# Fitting an antibody to a charged surface on a Neisseria glycosyl transferase

The site on this Neisseria glycosyl transferase mixes acidic and basic side chains with a few nonpolar ones, spread over strands and loops. Charged groups are comfortable in water, so a binder that covers them must offer something in return. The problem is where to supply an opposite charge, a hydrogen bond or a nonpolar surface.

Target sequence, possibly a single domain: MNRFKYIFSLLLASTIMLLLNGCGRSETYRGTWKAMDTNNVPMEIVFEEKQFTLSDLQKNTKKTYRYSQNTIQYENGKHRYGIQVENGANFSIAFPFQNDEECAMLIAPDNTVVMTLDRTKHLPLKDFWQLNR

Starting antibody Fv: VH: EVQLQESGPSLVKPSQTLSLTCSVTGDSSSSYSWSWIRKFPGNKLEYMGYIRSSGRTYYHPSLKSRISITRDTSKNQYYLQLNSVTTEDTATYYCASANLDVWGAGTTVTVSS VL: DIVLTQSPATLSVTPGDSVSLSCRASQSVGVDLHWYQQKSHESPRLLIKYISMLVSGIPSRFSGSGSGTDFTLSINSVETEDFGMYFCQQDLTLPFTFGGGTKLEIK

Structure prediction before any mutation:
């Protein structure tokens, strides 16, 4: 099982060009997240199978984006999912802590963190790395 | 849609341990951590704590010496233990999703000799 | 701990009346203020999240407003099914806390 997942993860990295439409989907990031951008603006993101809704909680505005998942990486209990926003950029949803699916990061194509995601609290990026204390 | 159901004894004697189970069924993809809340006679609600998918917990400071929240992920069950109970622990106990949008039906526990 | 103070403790009204329920926080809770309804023998039901976001399936006669420390739940034209307890709740700072509740009852 674990050996097979290692091989599958490595093959995904080498077979990115074989993904036709991001036909996979994952339950791990589905649902509601408390989110915070790098300017400490509190947001909510709700991921559904083929769309997500981003809400600015200070302005009380929301926008829905269609997306598809195009990559999956799994290593040592950490997940990273590549997502393609329709008519937009390719982002990553990263779970940087081993065996912890309760906090994540939304990562831009230039590999910068654009939002923290947490199931329980809005977390400024500066506090994100202190979660496992 | 996720459903939550609390179960356990309705009567516990003082100084004993209160043990409750939260059973989670249905589609739980929107929540991966679970909370315990209680409502005292007189309608006062108290947030007791949570358990995350990682197994890490938070406990209300006033309960920290007596409370334990644990899980069995293979059964999709979450457990509350409250040690050394007194009559002041008489309450209706609820489990709820992480964002407190889905609540169980609640179970009323009376602590009485 | 952040204390949430609700007023009035009891509000007696006739169906068709419009009402406002107050919640005051002992310190700012930002946007992390939510409203629940609890009827007799039922579990709490989330009505409004993040001050003013109406939850799917909740009637539009419910609305929320406020900022910082002062928050209001409004019910436009109370219906018979609206009678019960109303709680505000904050989840900015642990421990998360609830207000003492407002009982909405028939006059």
């Amino acid at each position: 099982m674990n050996r097979f997942k290692y091989i599958f993860s490595l093959l995904l990295a080498s077979t990115i060009m074989l993904l036709l439409n991001g036909c996979g989907r994952s339950e791990t990031y589905r649902g509601t997240w408390k989110a915070m951008d790098t300017n400490n603006v509190p947001m909510e993101i709700v991921f559904e199978e083929k769309q997500f809704t981003l809400s600015d909680l200070q302005k009380n505005t929301k926008k829905t984006y269609r997306y598809s998942q195009n990559t999956i990486q799994y290593e040592n209990g950490k997940h990273r999912y590549g997502i393609q926003v329709e008519n937009g950029a390719n982002f990553s949803i990263a779970f940087p802590f081993q065996n912890d699916e309760e906090c994540a990061m939304l990562i831009a194509p230039d590999n910068t963190v654009v939002m923290t995601l947490d199931r329980t609290k809005h977390l400024p990026l500066k506090d994100f790395w202190q979660l496992n204390r | 849609e996720v459903q939550l159901q609390e179960s356990g004894p309705s009567l516990v004697k003082p100084s004993q341990t209160l043990s409750l189970t939260c059973s989670v069924t249905g589609d739980s993809s929107s929540s991966y951590s679970w909370s315990w809340i209680r409502k005292f006679p007189g309608n006062k609600l108290e947030y007791m704590g949570y358990i995350r998918s990682s197994g890490r917990t938070y406990y209300h400071p006033s309960l920290k010496s007596r409370i334990s929240i644990t899980r069995d992920t293979s059964k999709n069950q979450y457990y509350l233990q409250l040690n050394s109970v007194t009559t002041e622990d008489t309450a209706t106990y609820y489990c709820a999703s992480a964002n407190l949008d889905v609540w169980g039906a609640g179970t009323t526990v009376t602590v009485s000799s | 701990d952040i204390v949430l103070t609700q007023s009035p403790a009891t509000l007696s009204v006739t169906p068709g009346d419009s009402v406002s329920l107050s919640c005051r926080a002992s310190q700012s809770v930002g946007v992390d203020l939510h409203w629940y309804q609890q009827k007799s023998h039922e579990s709490p039901r989330l009505l409004i999240k993040y001050i003013s976001m109406l939850v799917s399936g909740i009637p539009s006669r419910f609305s929320g407003s406020g900022s910082g420390t002062d928050f209001t739940l409004s019910i436009n034209s109370v219906e018979t099914e609206d009678f019960g307890m109303y709680f505000c709740q904050q989840d900015l700072t642990l421990p998360f806390t609830f207000g003492g509740g407002t009982k909405l009852e028939i006059k």

Numbering is sequential along each chain. Antibody residues are marked VH or VL, and unmarked residues belong to the target. All structures and binding effects here come from computed models of the complex, not from measurements. Each candidate is compared with the parent, the best design up to that point.

## VH Tyr50Glu

Q: VH Tyr50, in CDR-H2, rests against Thr120. What does an acid do in its place?

A: The modelled interaction gets weaker, and the parent stays. The glutamate finds no lasting partner and the antibody shifts. A flexible, charged side chain probably covers the threonine less well than the ring.

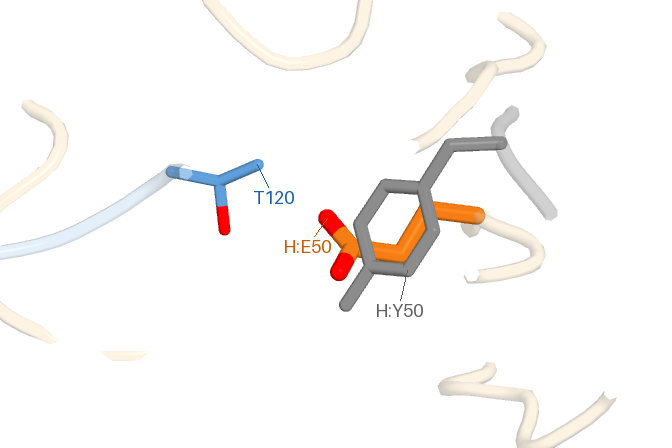
VH Tyr50Glu beside Thr120, with the old side chain gray, the new one orange and the target blue. Dashes in these pictures mark polar contacts in a single prediction; some don't hold up in repeat predictions, and the text doesn't count them.

## VL Tyr50Phe + Ser52Arg + Leu92Pro

Q: In CDR-L2, VL Tyr50 lies against Leu57 and His122, and VL Ser52 hydrogen-bonds to Asn60. VL Leu92, in CDR-L3, grazes Lys121. What happens when all three change?

A: Predicted binding is greatly reduced, and the candidate is dropped. With no reliable placement of the antibody, the lost hydroxyls, bulky arginine and backbone-restricting proline cannot be judged separately.

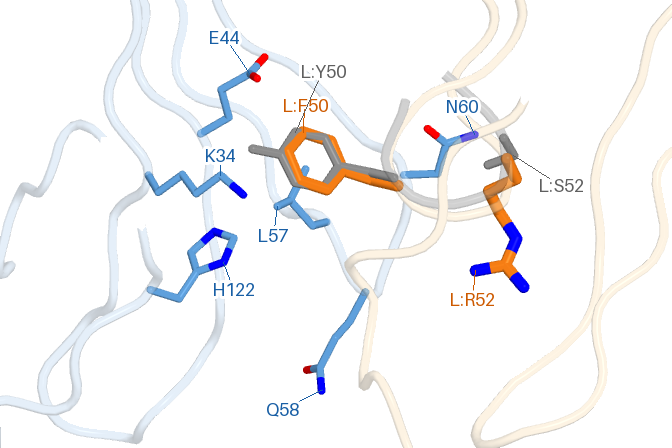
VL Tyr50Phe and Ser52Arg with Lys34, Glu44, Leu57, Gln58, Asn60 and His122.

## VL Lys49Asn + Phe96Leu

Q: Framework residue VL Lys49 forms a salt bridge with Glu44, and VL Phe96 of CDR-L3 contacts Thr120. How do smaller, neutral side chains fare?

A: Computed binding goes down sharply, so neither is kept. The complex is too uncertain to read. Losing the charge, the ring or both could be responsible.

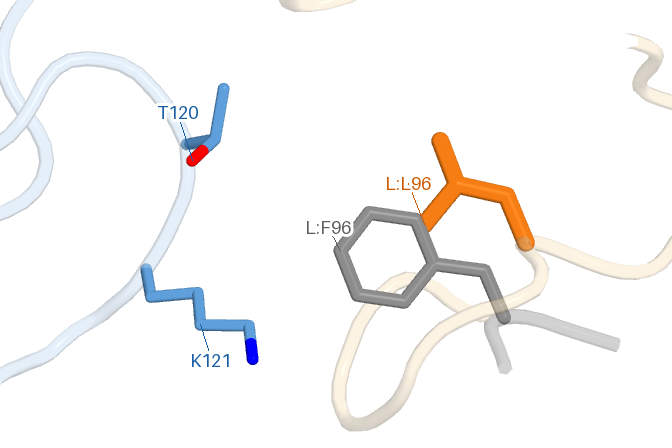
VL Phe96Leu near Thr120 and Lys121.

## VL Leu94Glu

Q: VL Leu94, in CDR-L3, only brushes Lys121. What follows from making it acidic?

A: Predicted binding is improved, and this candidate becomes the parent. The glutamate lies along Lys121 and forms a salt bridge with it. The likely benefit is a partner for a positive charge that leucine cannot satisfy.

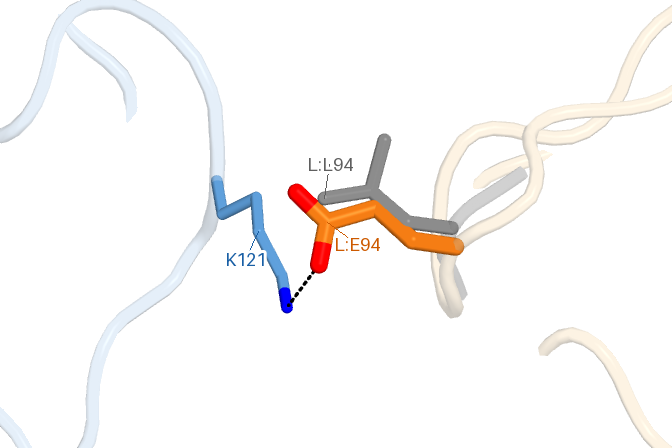
VL Leu94Glu next to Lys121.

## VH Tyr50Gln + VL Val31Phe

Q: VH Tyr50 covers Thr120, while VL Val31 of CDR-L1 sits among Pro42, Leu57 and Gln58. What if the first loses a ring and the second gains one?

A: The pair is expected to reduce affinity greatly and is discarded. No dependable binding arrangement emerges. Phenylalanine may crowd the valine's niche, but uncovering Thr120 could matter too.

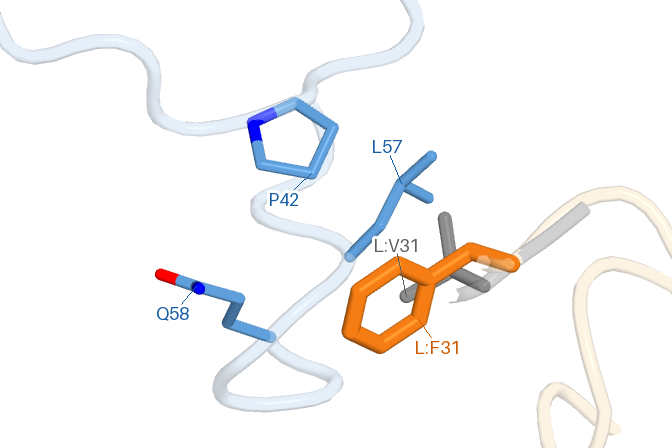
VL Val31Phe among Pro42, Leu57 and Gln58.

## VL Gly30Asn

Q: VL Gly30, in CDR-L1, has no consistent target contact. Does adding an amide side chain matter?

A: Predicted binding is essentially unchanged, and the parent stays. The asparagine just reaches Pro42 and Gln58, apparently too lightly to contribute.

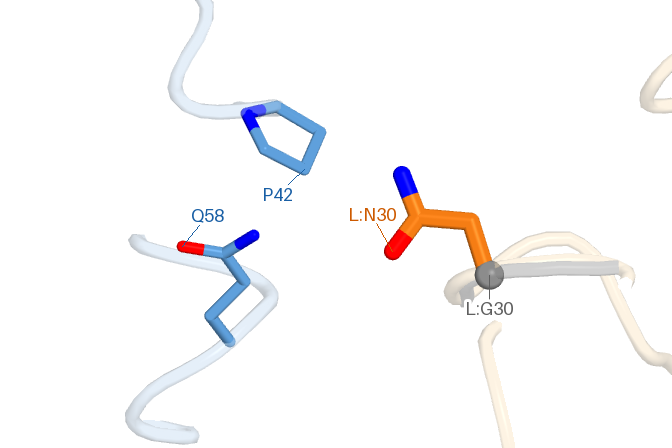
VL Gly30Asn near Pro42 and Gln58.

## VH Tyr50His + Ser53Asp

Q: VH Tyr50 contacts Thr120. VH Ser53, also in CDR-H2, hydrogen-bonds to the Glu101 backbone and, through its own backbone, to Glu102. How do histidine and aspartate compare?

A: The modelled interaction gets much weaker, and the pair is rejected. The antibody's position is uncertain. An aspartate facing Asp100, Glu101 and Glu102 may be repelled, though the histidine could share the blame.

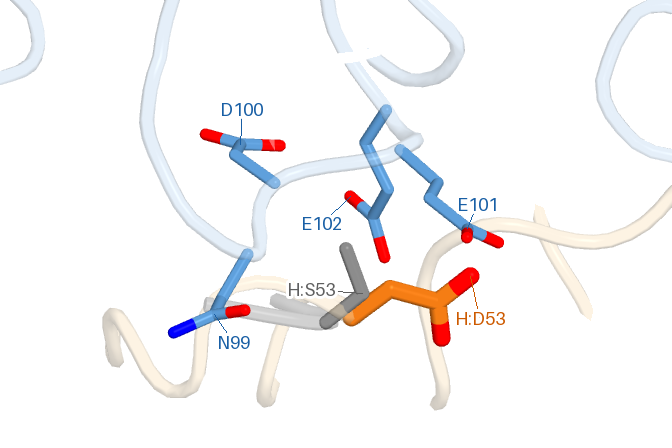
VH Ser53Asp, laid onto the parent's pose, with Asn99, Asp100, Glu101 and Glu102.

## VH Tyr32Arg + VH Ala98Ser + VL Asp32Leu

Q: VH Tyr32 (CDR-H1) grazes Glu102, and VH Ala98 (CDR-H3) grazes Thr120. VL Asp32 (CDR-L1) forms a salt bridge with Lys34 and a hydrogen bond with His122. What comes of replacing them together?

A: Computed binding goes down, and the parent remains. The arginine hardly meets Glu102, the serine bonds to the Arg119 backbone, and the leucine leans on His122 without the aspartate's polar links. These contacts do not single out a cause.

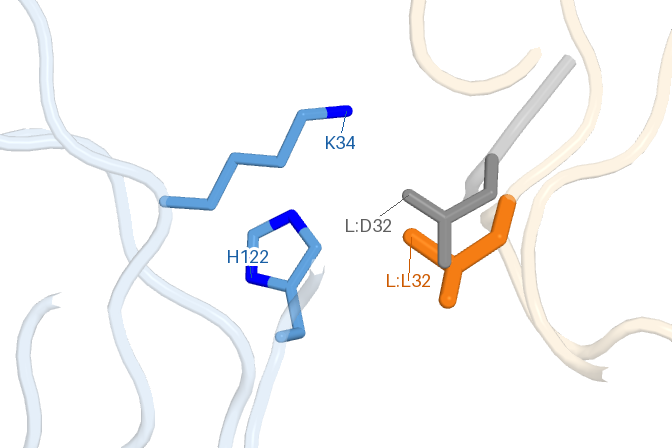
VL Asp32Leu with Lys34 and His122.

## VH Ser54Gly + VL Tyr50Gly

Q: VH Ser54, in CDR-H2, touches Asp100, and VL Tyr50 spans Glu44, Leu57 and His122. What does removing both side chains do?

A: Predicted binding is reduced by a wide margin, so neither glycine is kept. They only skim Asn99 and Leu57, respectively, and VL Asp32 loses its bridge to Lys34. Two glycines may loosen the loops, but their effects are not separated.

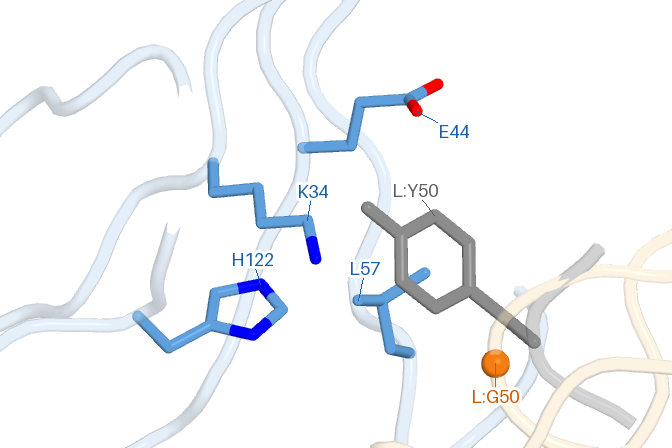
VL Tyr50Gly with Lys34, Glu44, Leu57 and His122.

## VL Asp32Glu

Q: VL Asp32 pairs with Lys34 and hydrogen-bonds to His122. Does a longer acid behave differently?

A: Computed binding holds about level, and the parent is retained. Glutamate preserves both links and adds packing against His122, while VL Phe96 loses contact with Lys121. The changes may simply offset each other.

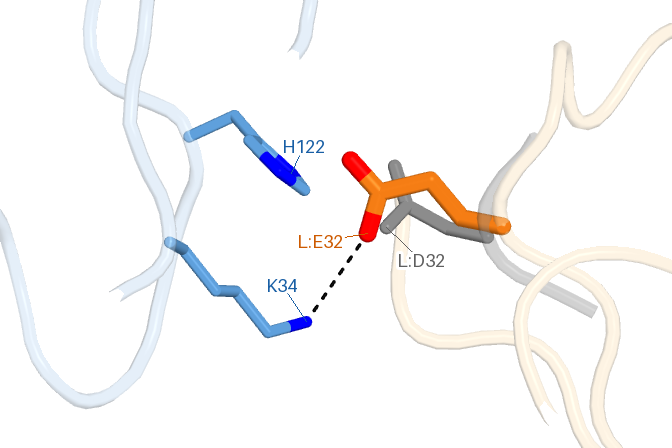
VL Asp32Glu with Lys34 and His122.

## VH Asn99Asp + VL Gly30Asn + VL Phe96Trp

Q: VH Asn99, in CDR-H3, brushes Arg119, VL Gly30 has no regular partner, and VL Phe96 lies against Thr120 and Lys121. What do an acid, an amide and a larger ring bring?

A: The combination is expected to enhance affinity, and all three enter the new parent. The tryptophan contacts Thr120, the asparagine skims Pro42 and Gln58, and the aspartate makes no sustained contact. VL Tyr50 now hydrogen-bonds to Lys34 and His122, while VL Asp32 loses its links to them. Since VL Gly30Asn is neutral alone, the gain probably needs at least one of the other replacements.

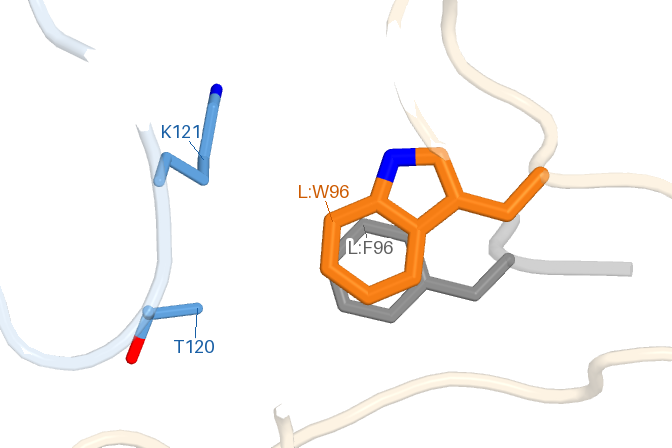
VL Phe96Trp with Thr120 and Lys121.

## VH Tyr32Met + Tyr50Phe

Q: VH Tyr32 lightly touches Glu102 and Arg119, and VH Tyr50 rests on Thr120. How do side chains without hydroxyls perform?

A: Computed binding goes down steeply, and both tyrosines stay. Methionine only grazes Glu102, and phenylalanine only grazes Thr120. Hydrogen bonds from VH Ser33 and VL Tyr50 also disappear. A ring alone may be insufficient at VH 50, though the methionine clouds that inference.

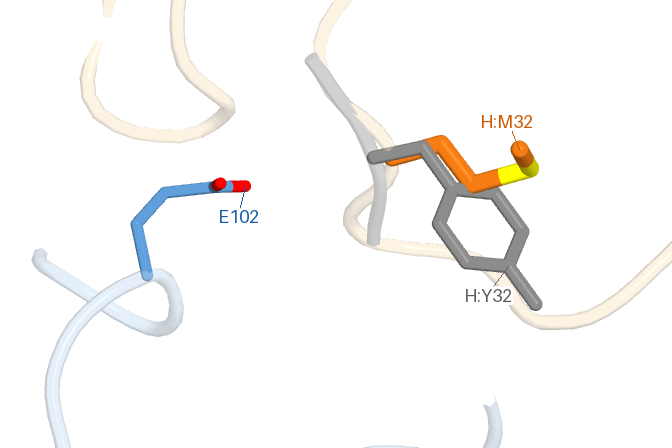
VH Tyr32Met near Glu102, with the old binder laid onto the new pose.

## VH Ser33Lys + VL Tyr50Leu

Q: VH Ser33, in CDR-H1, hydrogen-bonds to Glu102 and Thr120. VL Tyr50 bonds to Lys34 and His122 and covers Leu57. What do lysine and leucine change?

A: The modelled interaction gets far weaker, and the candidate is set aside. No trustworthy complex is obtained. Lysine may be too long for the serine's space despite the nearby acid, but it is not tested alone.

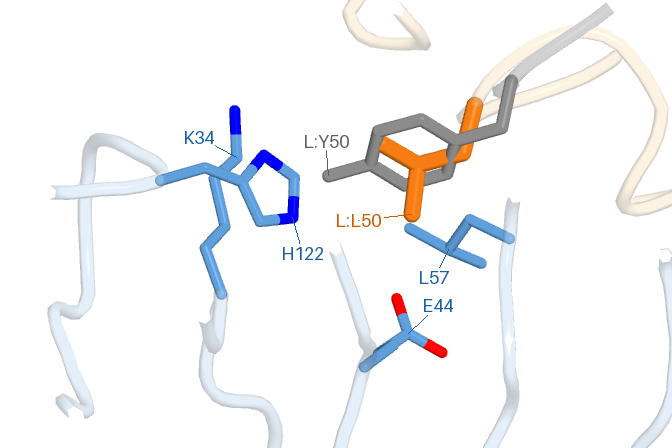
VL Tyr50Leu with Lys34, Glu44, Leu57 and His122.

## VH Tyr32Phe + Tyr50Glu + Ser54Ala

Q: VH Tyr32 brushes Glu102 and Arg119, VH Tyr50 contacts Thr120, and VH Ser54 is now at the fringe of Asp100. What is the net effect of these replacements?

A: A large reduction in affinity is expected, so the parent stands. Phenylalanine settles against Glu102 and Arg119, and alanine against Asp100, but glutamate scarcely reaches Thr120 and VH Ser33 loses its hydrogen bonds. VH Tyr50Glu, unfavorable alone in an earlier parent, probably contributes.

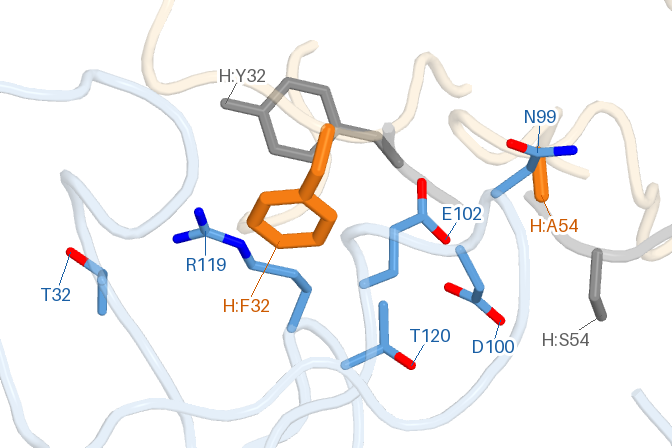
VH Tyr32Phe and Ser54Ala with Thr32, Asn99, Asp100, Glu102, Arg119 and Thr120.

## VH Ser53Arg + VL Asp32Leu

Q: VH Ser53 bonds to Glu102 through both side chain and backbone. VL Asp32 now only grazes His122. How do arginine and leucine fare here?

A: The modelled interaction gets stronger, making this the parent. The antibody shifts, the leucine fits against Pro42 and His122, and the arginine keeps the backbone bond to Glu102 without forming a salt bridge. VH Tyr32 gains a hydrogen bond to Arg119, while VH Arg52 and VL Lys49 lose their bridges to Glu102 and Glu44.

The leucine may cost less here than in its earlier combination because the aspartate has already lost its polar partners. The arginine may suit the acidic loop, but neither replacement can take sole credit.

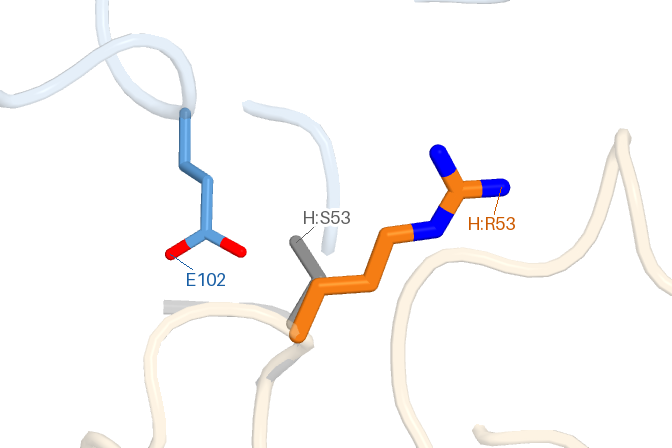
VH Ser53Arg near Glu102, with the old binder laid onto the new pose.

## VL Tyr50Thr

Q: VL Tyr50 hydrogen-bonds to Lys34 and His122 and lies against Leu57 and His122. What happens with a small threonine?

A: Predicted binding is about the same, and the tyrosine stays. Threonine only brushes Leu57, and VL Met53 loses its contact there too. The contacts do not explain this tolerance, which cautions against blaming this position for the earlier combined losses.

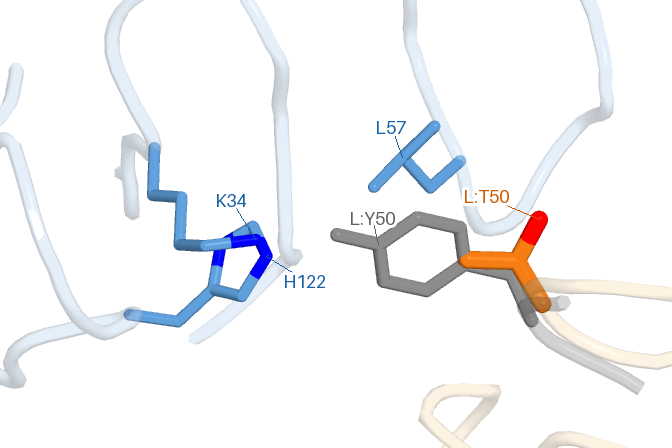
VL Tyr50Thr with Lys34, Leu57 and His122.

## The resulting design

The best design carries VH Ser53Arg + Asn99Asp and VL Gly30Asn + Asp32Leu + Leu94Glu + Phe96Trp. Its predicted binding is far better than the starting antibody's, and its interface is modelled with confidence.

Final sequence: VH: EVQLQESGPSLVKPSQTLSLTCSVTGDSSSSYSWSWIRKFPGNKLEYMGYIRRSGRTYYHPSLKSRISITRDTSKNQYYLQLNSVTTEDTATYYCASADLDVWGAGTTVTVSS VL: DIVLTQSPATLSVTPGDSVSLSCRASQSVNVLLHWYQQKSHESPRLLIKYISMLVSGIPSRFSGSGSGTDFTLSINSVETEDFGMYFCQQDLTEPWTFGGGTKLEIK

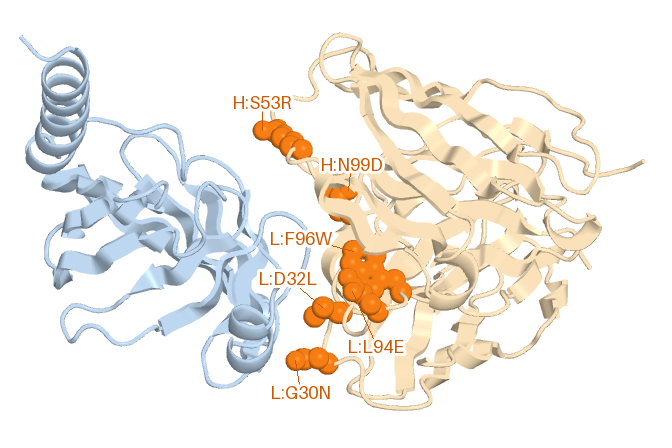
The whole final complex, with the target pale blue, the antibody pale orange and side chains that differ from the start as orange spheres.

## What this target wants from a binder

The predictions most clearly favor an acid at VL 94, opposite Lys121, and tyrosine at VH 50, over Thr120. Every candidate lacking that tyrosine has weaker computed binding, although only glutamate is tested alone. Small, polar VH Ser33 also bonds to Thr120, and VH Tyr32 to Arg119.

Facing the target's acids, the models favor a basic, hydrogen-bonding CDR-H2. VH Arg52 pairs with Asp118 and VH Arg56 with Asp100, while VH Arg53 and Ser54 bond to Glu102.

Around Pro42, Leu57 and His122, they favor moderate nonpolar side chains such as VL Val31 and Leu32, though the leucine, like VL Trp96, has support only in combination. VL 50 accepts tyrosine or threonine.

The predictions argue against an acid at VH 50. More tentatively, since the evidence comes from combinations, they disfavor an acid at VH 53, bulk at VH 33 or VL 31, and paired glycines at VH 54 and VL 50.